Engineering a nanobody against a Microbacterium DUF3263 protein

A phenylalanine juts from a helix of the DUF3263 domain-containing protein from Microbacterium, the target of this study. Beside its ring lie leucine, methionine and isoleucine side chains, and around this nonpolar patch are glutamates, a glutamine and a glycine-rich loop.

Target sequence: MPAPTVQQLLDFEAAHADGLGDIEGEIRRMLGIPPARYFQLLMRAAATMEGQAHDAITAHRILRQIATSRATAAPSPGRAGPRGARS

Starting nanobody: QVQLQESGGGLVQAGGSLRLSCAASGGTVSIYDIGWFRQAPGKEREFVAASLWIGGSTYYADSVRGRFTISRDNAKNTVYLEMNSLKPEDTAVYYCAARRPFRGAPSRPERYNFWGQGTQVTVSS

In silico complex, binder last:
Amino acid sequence: MPAPTVQQLLDFEAAHADGLGDIEGEIRRMLGIPPARYFQLLMRAAATMEGQAHDAITAHRILRQIATSRATAAPSPGRAGPRGARS
Amino acid sequence: QVQLQESGGGLVQAGGSLRLSCAASGGTVSIYDIGWFRQAPGKEREFVAASLWIGGSTYYADSVRGRFTISRDNAKNTVYLEMNSLKPEDTAVYYCAARRPFRGAPSRPERYNFWGQGTQVTVSS
């Protein structure tokens, strides 16, 4: 089976956004790829013009999660030394 | 379908430490966002910490930042919450929860679809 297209990745994500059921099994059965690979490809698909033109709502939700993760990946403030930064 | 079970709760004196475990079965923990929440009697469920799939990012509620650490052991299909410098106000039932990636803010309990049964943590003064 050929690799999923940008459109197929976003359509699958939109149909399964609620996270109900066996998402791991559905990814393998319907897309023929491992779940970890699916999420990596989905990230790339959301960032393309083609993906955003196809399903802007799903694409932008994924892009917002990426941006949120980059914000939380900054050094943890609870383990920093004496307070004096960031205020 | 992924199922979660917490363990490691108990009674501890203030200033003490506990490590909670969240073991996953029927699914692979490494592909999920995992959150820890807690609920004291008569209070609403409160966000504690999360480990996101994307980037391995971690997030903590202000009340626990610097005292609690979330981590994963993918080989054991388990997520941990290491709790240090425990205070009486940390007394609650602690729940782990899982969601698929790309569901927005990790602090929102309605964004999580799979929940464990909870483990009681009691911190005596």

Every structure and every effect on binding described here comes from computation, not measurement. Residues are numbered sequentially along each chain, without an antibody numbering scheme.

In the starting model, the binder's CDR1 loop lies against target Glu24, CDR2 reaches from target Phe39 to Thr72, and CDR3 spans the nonpolar patch and the target loop around Gly19. Each mutant is made from the best design so far, and its edits carry forward only where stated. Edited residues always belong to the binder.

1. The first mutant is p.Ser30Ile in CDR1, where the serine has no steady contact with the target. With the starting design as the baseline, the edit sharply lowers predicted affinity. The mutant cannot be placed reliably on the target, and no lost serine contact explains why.

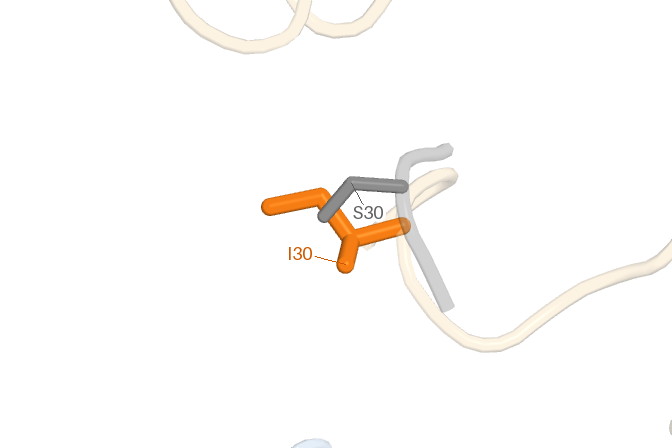
The p.Ser30Ile site, with the old side chain gray and the new one orange; target residues, blue in these close-ups, are too distant to appear here. Each close-up shows one of several predicted models, with close polar atoms joined by dashes; some don't hold up in repeat predictions, and the text doesn't count them.

2. The edit p.Phe102Ile replaces a CDR3 ring that rests against target Phe39, Leu42, Met43, Ile62 and Gln65. With it in place, predicted binding is much weaker than for the best design so far. No dependable binding pose emerges. Isoleucine is also hydrophobic, so this hollow between helices probably calls for the size and flatness of a ring.

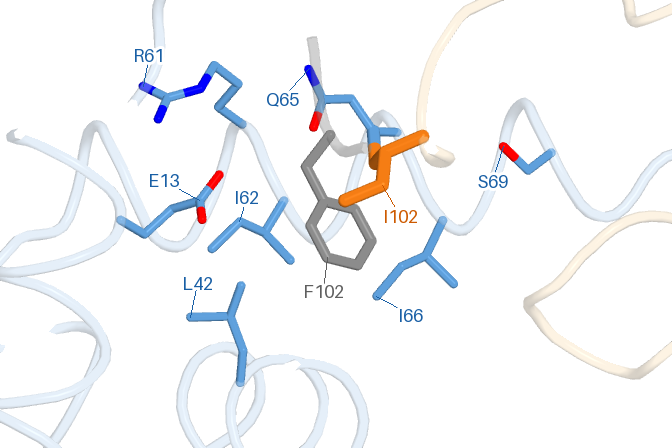
The edit p.Phe102Ile among target residues including Leu42, Ile62, Gln65 and Ile66.

3. In CDR2, p.Trp53Ser removes an indole that covers target Phe39, Gln40 and Met43. The takeaway is that predicted binding deteriorates greatly. The model settles on no trustworthy complex, plausibly because a small polar serine cannot replace the nonpolar cover that tryptophan supplies in this pose.

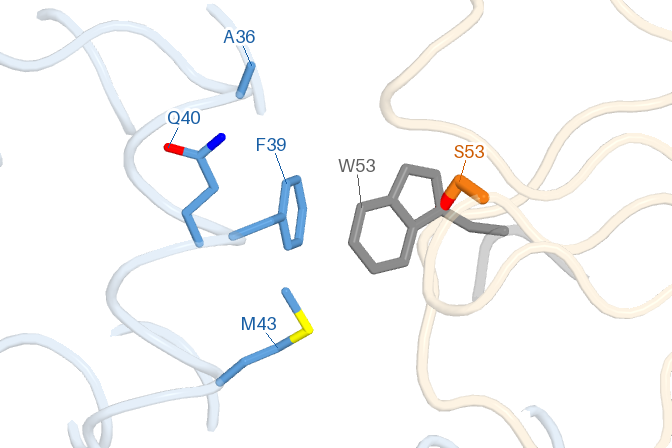
The edit p.Trp53Ser beside target Ala36, Phe39, Gln40 and Met43.

4. The edit p.Thr28Asp alters a CDR1 threonine that hydrogen-bonds to target Glu24 through both backbone and side chain. Modeling suggests that the binder gains affinity, and the edit carries forward. Asp28 keeps only the backbone bond, while binder Arg103 picks up contact with target Asp18. Placing one carboxylate near another offers no obvious advantage, so the local contacts leave the gain unexplained.

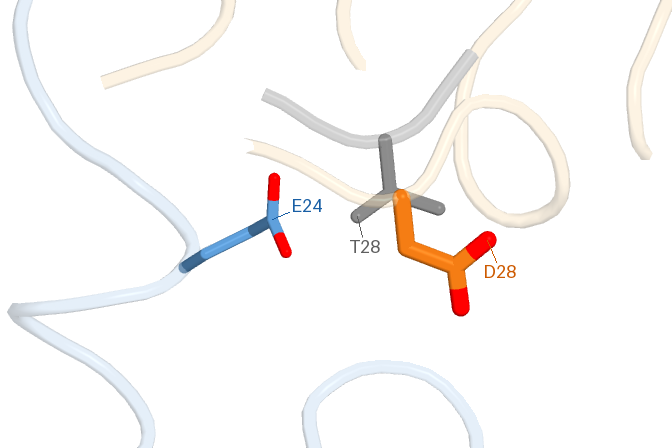
The edit p.Thr28Asp next to target Glu24.

5. In p.Ile31Leu + p.Leu52Pro, the CDR1 isoleucine sits against target Glu24, Pro35, Ala36 and Phe39, and the CDR2 leucine grazes target Ser69. Set against the best design so far, the mutant's computed binding is far inferior. The pose shifts: Leu31 misses target Phe39, Pro52 makes no steady contact, and binder Trp53 and Ile54 lose target Gln40 and Met43, respectively. Either altered branching or proline's backbone constraint could be responsible.

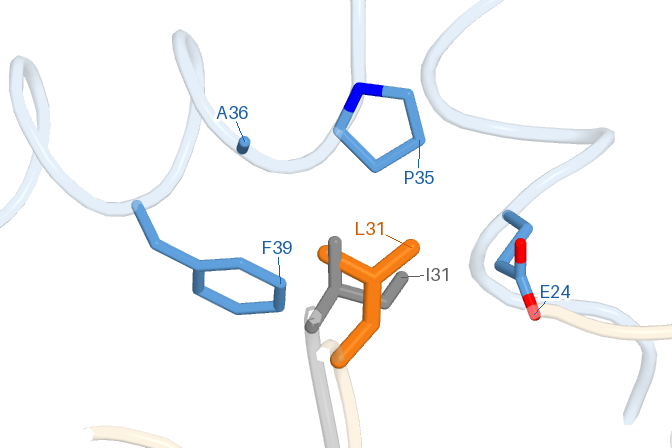
The edit p.Ile31Leu with target Glu24, Pro35, Ala36 and Phe39.

6. The edit p.Asn113Lys lengthens a CDR3 side chain that touches target Gly19. Relative to the best design so far, it greatly lowers predicted affinity. No reliable pose is found, which may mean that a long, charged residue fits poorly beside the target loop in this version of the binder.

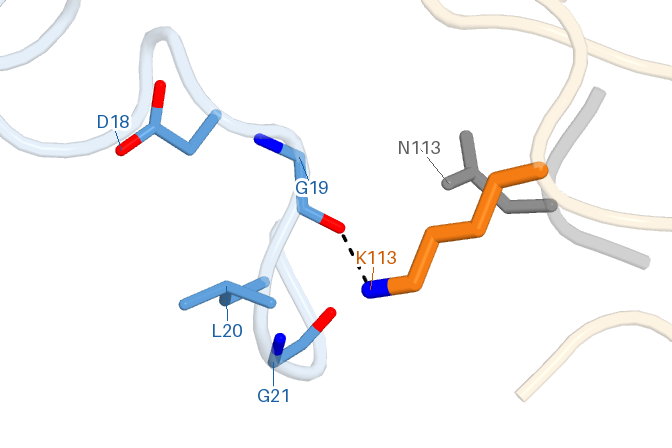
The edit p.Asn113Lys beside target Asp18, Gly19, Leu20 and Gly21.

7. The next mutant combines p.Gly55Leu + p.Arg103Leu + p.Ala105Ser + p.Asn113Lys. Gly55 in CDR2 and Ala105 in CDR3 have no steady contacts. Arg103 bonds to the backbone of target Ala17 and touches Asp18, while Asn113 meets target Gly19. With these edits in place, predicted binding is stronger than for the best design so far, and all four carry forward. In a shifted pose, Leu55 lies against target Ser69 and Arg70, Leu103 meets target Gly19, and the backbones of binder Phe102 and Leu103 bond to target Gln65. Ser105 stays free, and Lys113 bonds to the backbone of target Leu20 and Gly21. The lysine that fails alone thus appears to depend on its setting, although no single edit can take the credit.

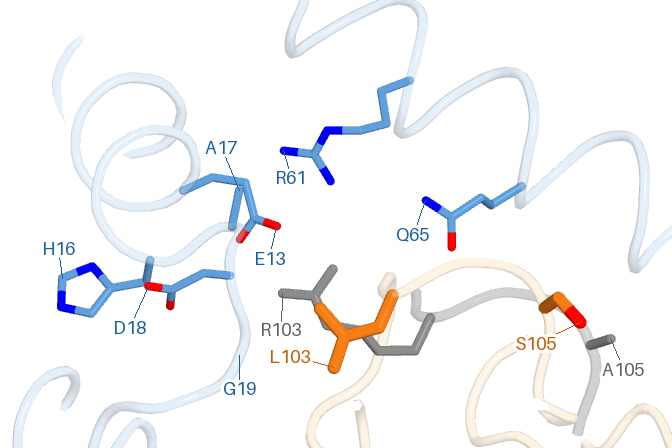
The edits p.Arg103Leu + p.Ala105Ser, with target residues including Ala17, Asp18, Gly19 and Gln65.

8. In CDR1, p.Asp28Thr + p.Ile34Val changes an aspartate that now only brushes target Glu24 and an isoleucine with no steady target contact. Here the takeaway is that predicted binding improves, and both edits are kept. Thr28 recovers its backbone and side-chain bonds to target Glu24, while Val34 stays off the interface. As the pose shifts, binder Ile31 and Ile54 reach target Phe39, binder Leu55 reaches target Ile66, and binder Trp53 loses its contacts. The restored bonds may help, but given mutant 4, the preference at position 28 may vary with the pose, or the valine may contribute.

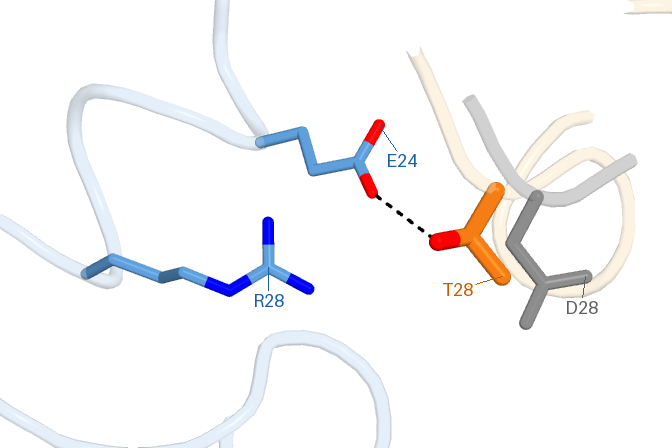
The edit p.Asp28Thr with target Glu24 and Arg28.

9. The mutant p.Tyr32Phe + p.Leu55Asp + p.Phe102Asp + p.Phe114Leu involves all three CDRs. Tyr32 hydrogen-bonds to target Glu24, Leu55 lies along target Gln65, Ile66 and Ser69, Phe102 fills the nonpolar hollow, and Phe114 skims target Gly21. Modeling suggests that the binder loses a great deal of affinity. No credible pose remains. Burying carboxylates against nonpolar surface is a likely cost, though the missing tyrosine hydroxyl may matter too.

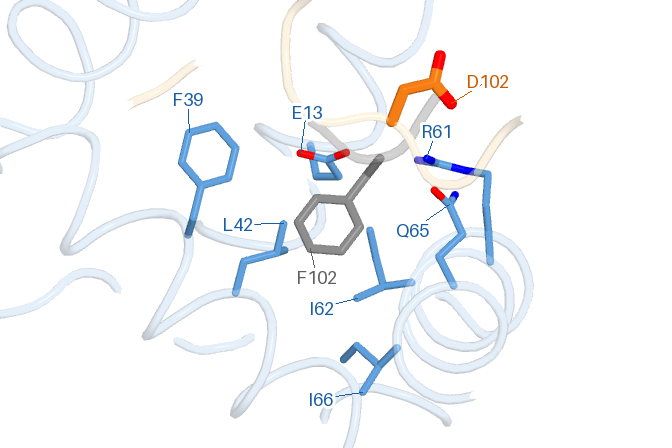
The edit p.Phe102Asp, laid onto the earlier design's pose, near target Phe39, Leu42, Ile62 and Gln65.

10. In p.Ile31His + p.Tyr32Leu + p.Trp53Lys + p.Lys113Tyr, Ile31 starts against target Glu24, Pro35, Ala36 and Phe39, and Trp53 has no steady partner. Tyr32 bonds to target Glu24, and Lys113 to the backbone of target Gly21. Compared with the best design so far, computed binding is far inferior. The binder cannot be positioned with confidence; it may have lost hydrogen bonds and nonpolar packing together.

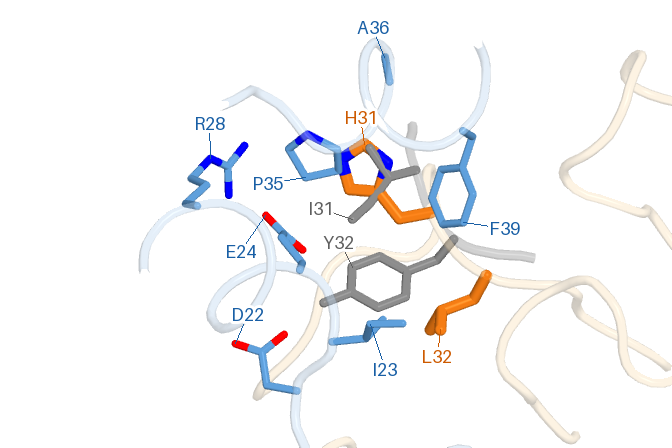
The edits p.Ile31His + p.Tyr32Leu near target Glu24, Pro35, Ala36 and Phe39.

11. The CDR3 pair p.Phe102Leu + p.Leu103Ile changes the ring in the hollow and its neighbor on target Gly19, both of which bond to target Gln65 through their backbones. Against the baseline of the best design so far, the pair sharply lowers predicted affinity. Both new residues make only glancing contacts, and in the shifted pose binder Thr28 loses its bonds to target Glu24. As in mutant 2, an aliphatic residue seems a poor substitute for the ring, although here that edit is not isolated.

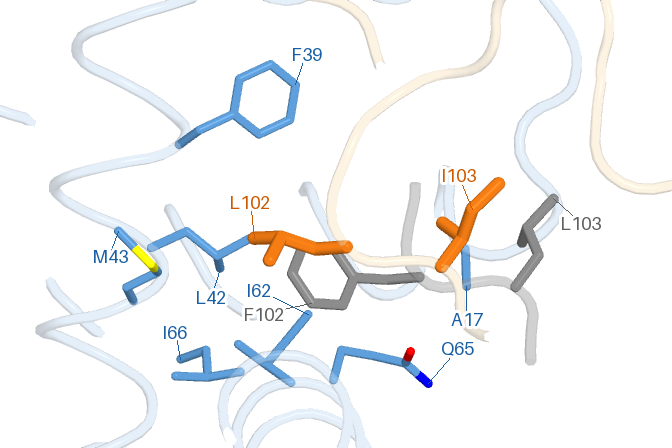
The edits p.Phe102Leu + p.Leu103Ile near target Ala17, Phe39, Met43, Ile62 and Gln65.

12. The edit p.Glu110Asp shortens a CDR3 side chain with no steady target contact. With it in place, predicted binding is about the same as for the best design so far, and the edit is not kept. Aspartate also stays clear of the target and preserves the charge, which probably accounts for the tolerance.

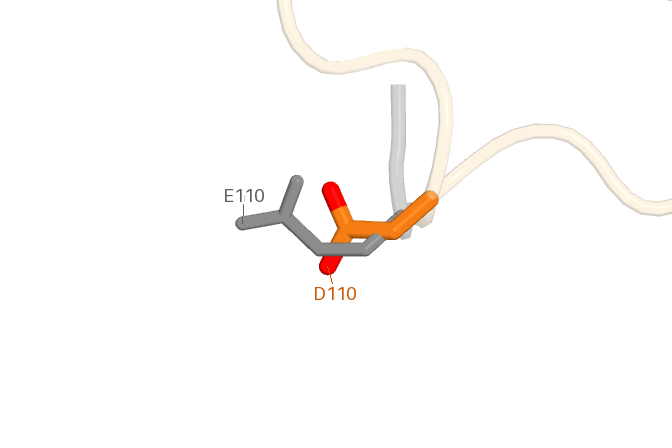
The p.Glu110Asp site, with no target residue near enough to draw.

13. In p.Thr28Asn + p.Gly56Leu + p.Ser57Ala + p.Leu103Tyr, Thr28 starts bonded to target Glu24, and Leu103 engages target Gly19 and Gln65. In CDR2, Gly56 grazes target Ser69, to which binder Ser57 hydrogen-bonds. The takeaway is a large deterioration in predicted binding. Asn28 keeps only the backbone bond, Leu56 finds no partner, and Ala57 touches target Ser69 without bonding. Tyr103 adds a bond to the backbone of target Asp18, but the pose shifts and binder Ile31 and Ile54 leave target Phe39. The losses apparently outweigh the new contacts.

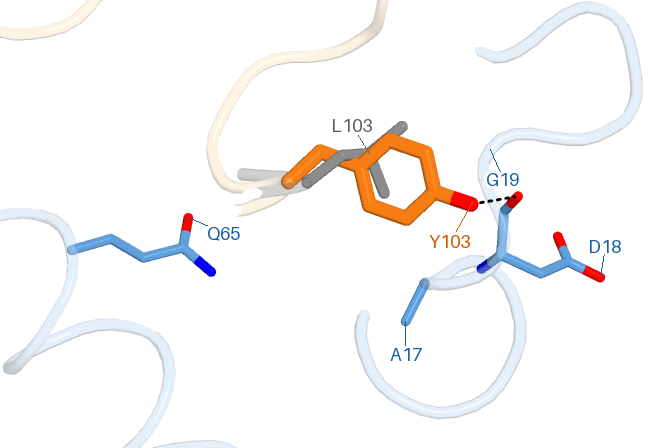
The edit p.Leu103Tyr with target Ala17, Asp18, Gly19 and Gln65.

14. The single edit p.Gly56Glu adds an acidic side chain where glycine lightly touches target Ser69. Modeling suggests that the binder loses affinity. Glu56 forms no steady contact, and the pose moves so that binder Trp53 meets target Ala36 and Phe39 while binder Ile31 loses Phe39. Glycine may permit a CDR2 shape that larger residues disturb.

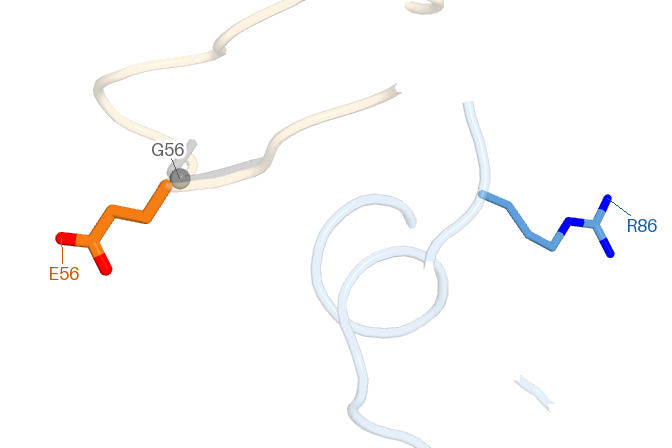
The edit p.Gly56Glu with target Arg86.

15. The mutant p.Tyr32Ile + p.Ser51Arg replaces the tyrosine bonded to target Glu24 and a CDR2 serine that lies off the interface. Set against the best design so far, its computed binding is inferior. Neither new residue holds a target contact, and in the shifted pose binder Ile31 also leaves target Glu24. A looser grip on that glutamate is a plausible cause, though the bulky arginine could act indirectly.

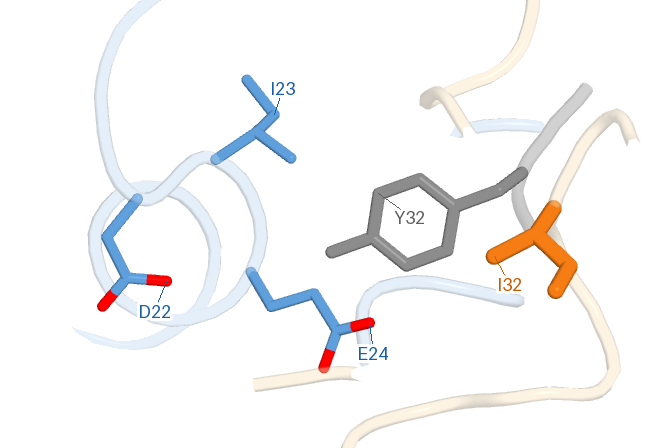
The edit p.Tyr32Ile beside target Asp22, Ile23 and Glu24.

16. In p.Leu103Ser + p.Lys113Arg, the leucine engages target Gly19 and Gln65, and the lysine bonds to the backbone of target Gly21. Relative to the best design so far, the edits lower predicted affinity. The pose shifts, with Ser103 keeping its backbone bond to target Gln65 but losing Gly19. Arg113 bonds instead to the backbone of target Gly19 and touches Leu20. Since charge is conserved, the fit against this loop is the likelier problem.

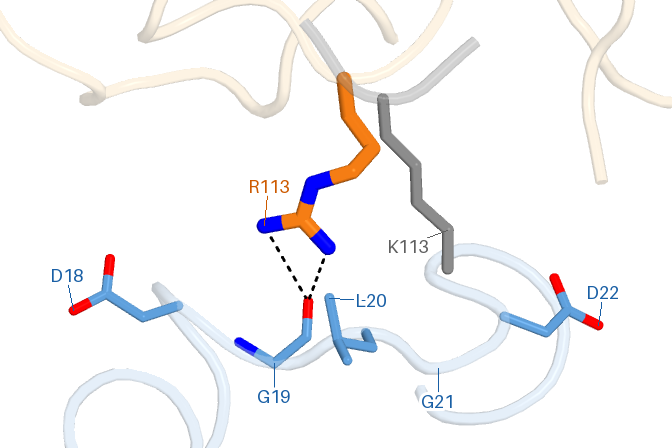
The edit p.Lys113Arg along the target loop from Asp18 to Asp22.

17. The pair p.Trp53Asp + p.Arg100Ser changes the now unengaged tryptophan and a CDR3 arginine. The arginine forms a salt bridge with target Glu13, bonds to the backbone of target His16, and lies across target Gly19 and Ile23. With both edits in place, predicted binding is much weaker than for the best design so far. In a shifted pose, Ser100 merely brushes target Gly19 and Ile23, and Asp53 has no steady partner. Loss of the salt bridge is a likely reason, although the added acid may share the blame.

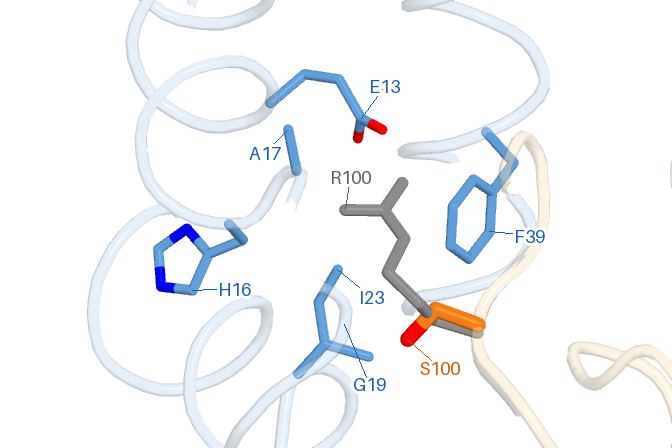
The edit p.Arg100Ser near target Glu13, His16, Gly19 and Ile23.

18. In p.Ile31Leu + p.Trp53Ala + p.Phe102Leu + p.Leu103Phe, Ile31 and Phe102 both start against target Phe39, Leu103 engages target Gly19 and Gln65, and Trp53 is free. The takeaway is that predicted binding deteriorates severely. As the pose shifts, Leu31 again misses target Phe39, Leu102 retains only target Met43, and Phe103 rests on target Asp18 and Gly19. Positions 102 and 103 both lose their bonds to target Gln65. A ring at 103 apparently cannot stand in for one at 102.

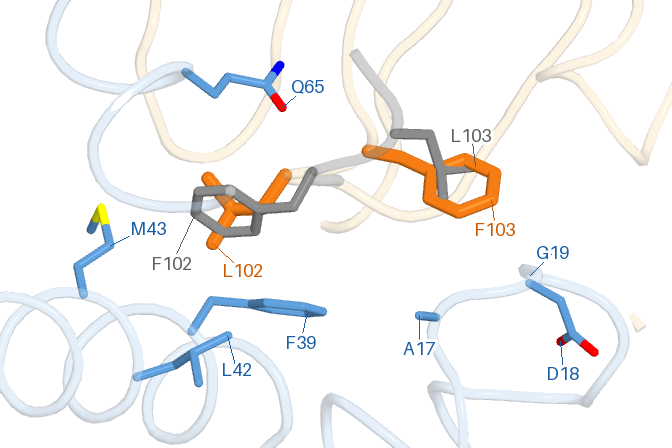
The edits p.Phe102Leu + p.Leu103Phe near target Asp18, Gly19, Phe39, Met43 and Gln65.

19. In p.Tyr32Arg + p.Trp53Val + p.Tyr59Ser + p.Phe114Leu, Tyr32 starts bonded to target Glu24, and Trp53 is free. Tyr59 in CDR2 skims target Ser69 and Thr72, and Phe114 skims target Gly21. Modeling suggests that the binder loses much of its affinity. Arg32 forms a salt bridge with target Glu24, but the pose shifts and binder Thr28 loses its bonds there. Ser59 grazes target Ala85, while Val53 and Leu114 hold no contacts. The new charge pair seems not to repay the disruption around it.

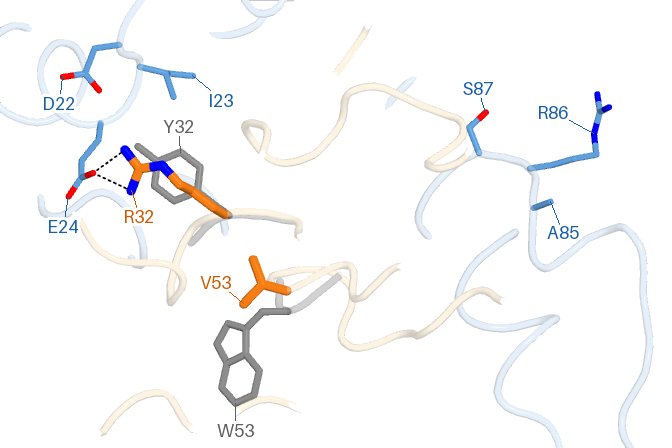
The edits p.Tyr32Arg + p.Trp53Val with target Asp22 to Glu24 and Ala85 to Ser87.

The best design overall is mutant 8, which has a confidently modeled interface and is predicted to bind far better than the starting nanobody. It carries p.Ile34Val + p.Gly55Leu + p.Arg103Leu + p.Ala105Ser + p.Asn113Lys, with position 28 returned to threonine.

Final sequence: QVQLQESGGGLVQAGGSLRLSCAASGGTVSIYDVGWFRQAPGKEREFVAASLWILGSTYYADSVRGRFTISRDNAKNTVYLEMNSLKPEDTAVYYCAARRPFLGSPSRPERYKFWGQGTQVTVSS

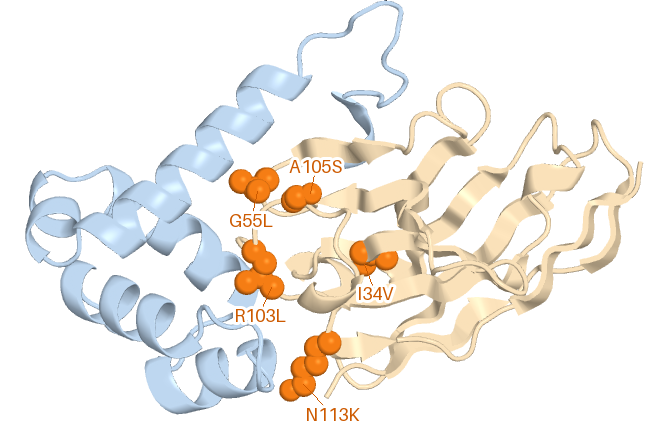
The final complex, with the target pale blue, the binder pale orange, and side chains that differ from the start as orange spheres.

For this target, the predictions favor an aromatic ring at binder position 102, seated among target Phe39, Leu42, Met43 and Ile62. Aliphatic side chains extend the nonpolar contact: binder Ile31 and Ile54 on target Phe39, Leu55 on target Ile66, and Leu103 on target Gly19. Around this core, the models favor hydrogen-bond donors, namely binder Arg100 for target Glu13, the hydroxyls of binder Thr28 and Tyr32 for target Glu24, and the CDR3 backbone for target Gln65. Many of these preferences are inferred from combined edits. Some also depend on the pose, since binder Lys113 is accommodated only alongside other edits, and binder Trp53 matters at the start but later leaves the interface.

The predictions argue against smaller or charged residues at position 102, against stripping the donors that face the target's glutamates, and against bulk at binder Ser30 or Gly56, even though these residues make little or no contact. They also give little reward to a new contact that comes at the cost of established ones.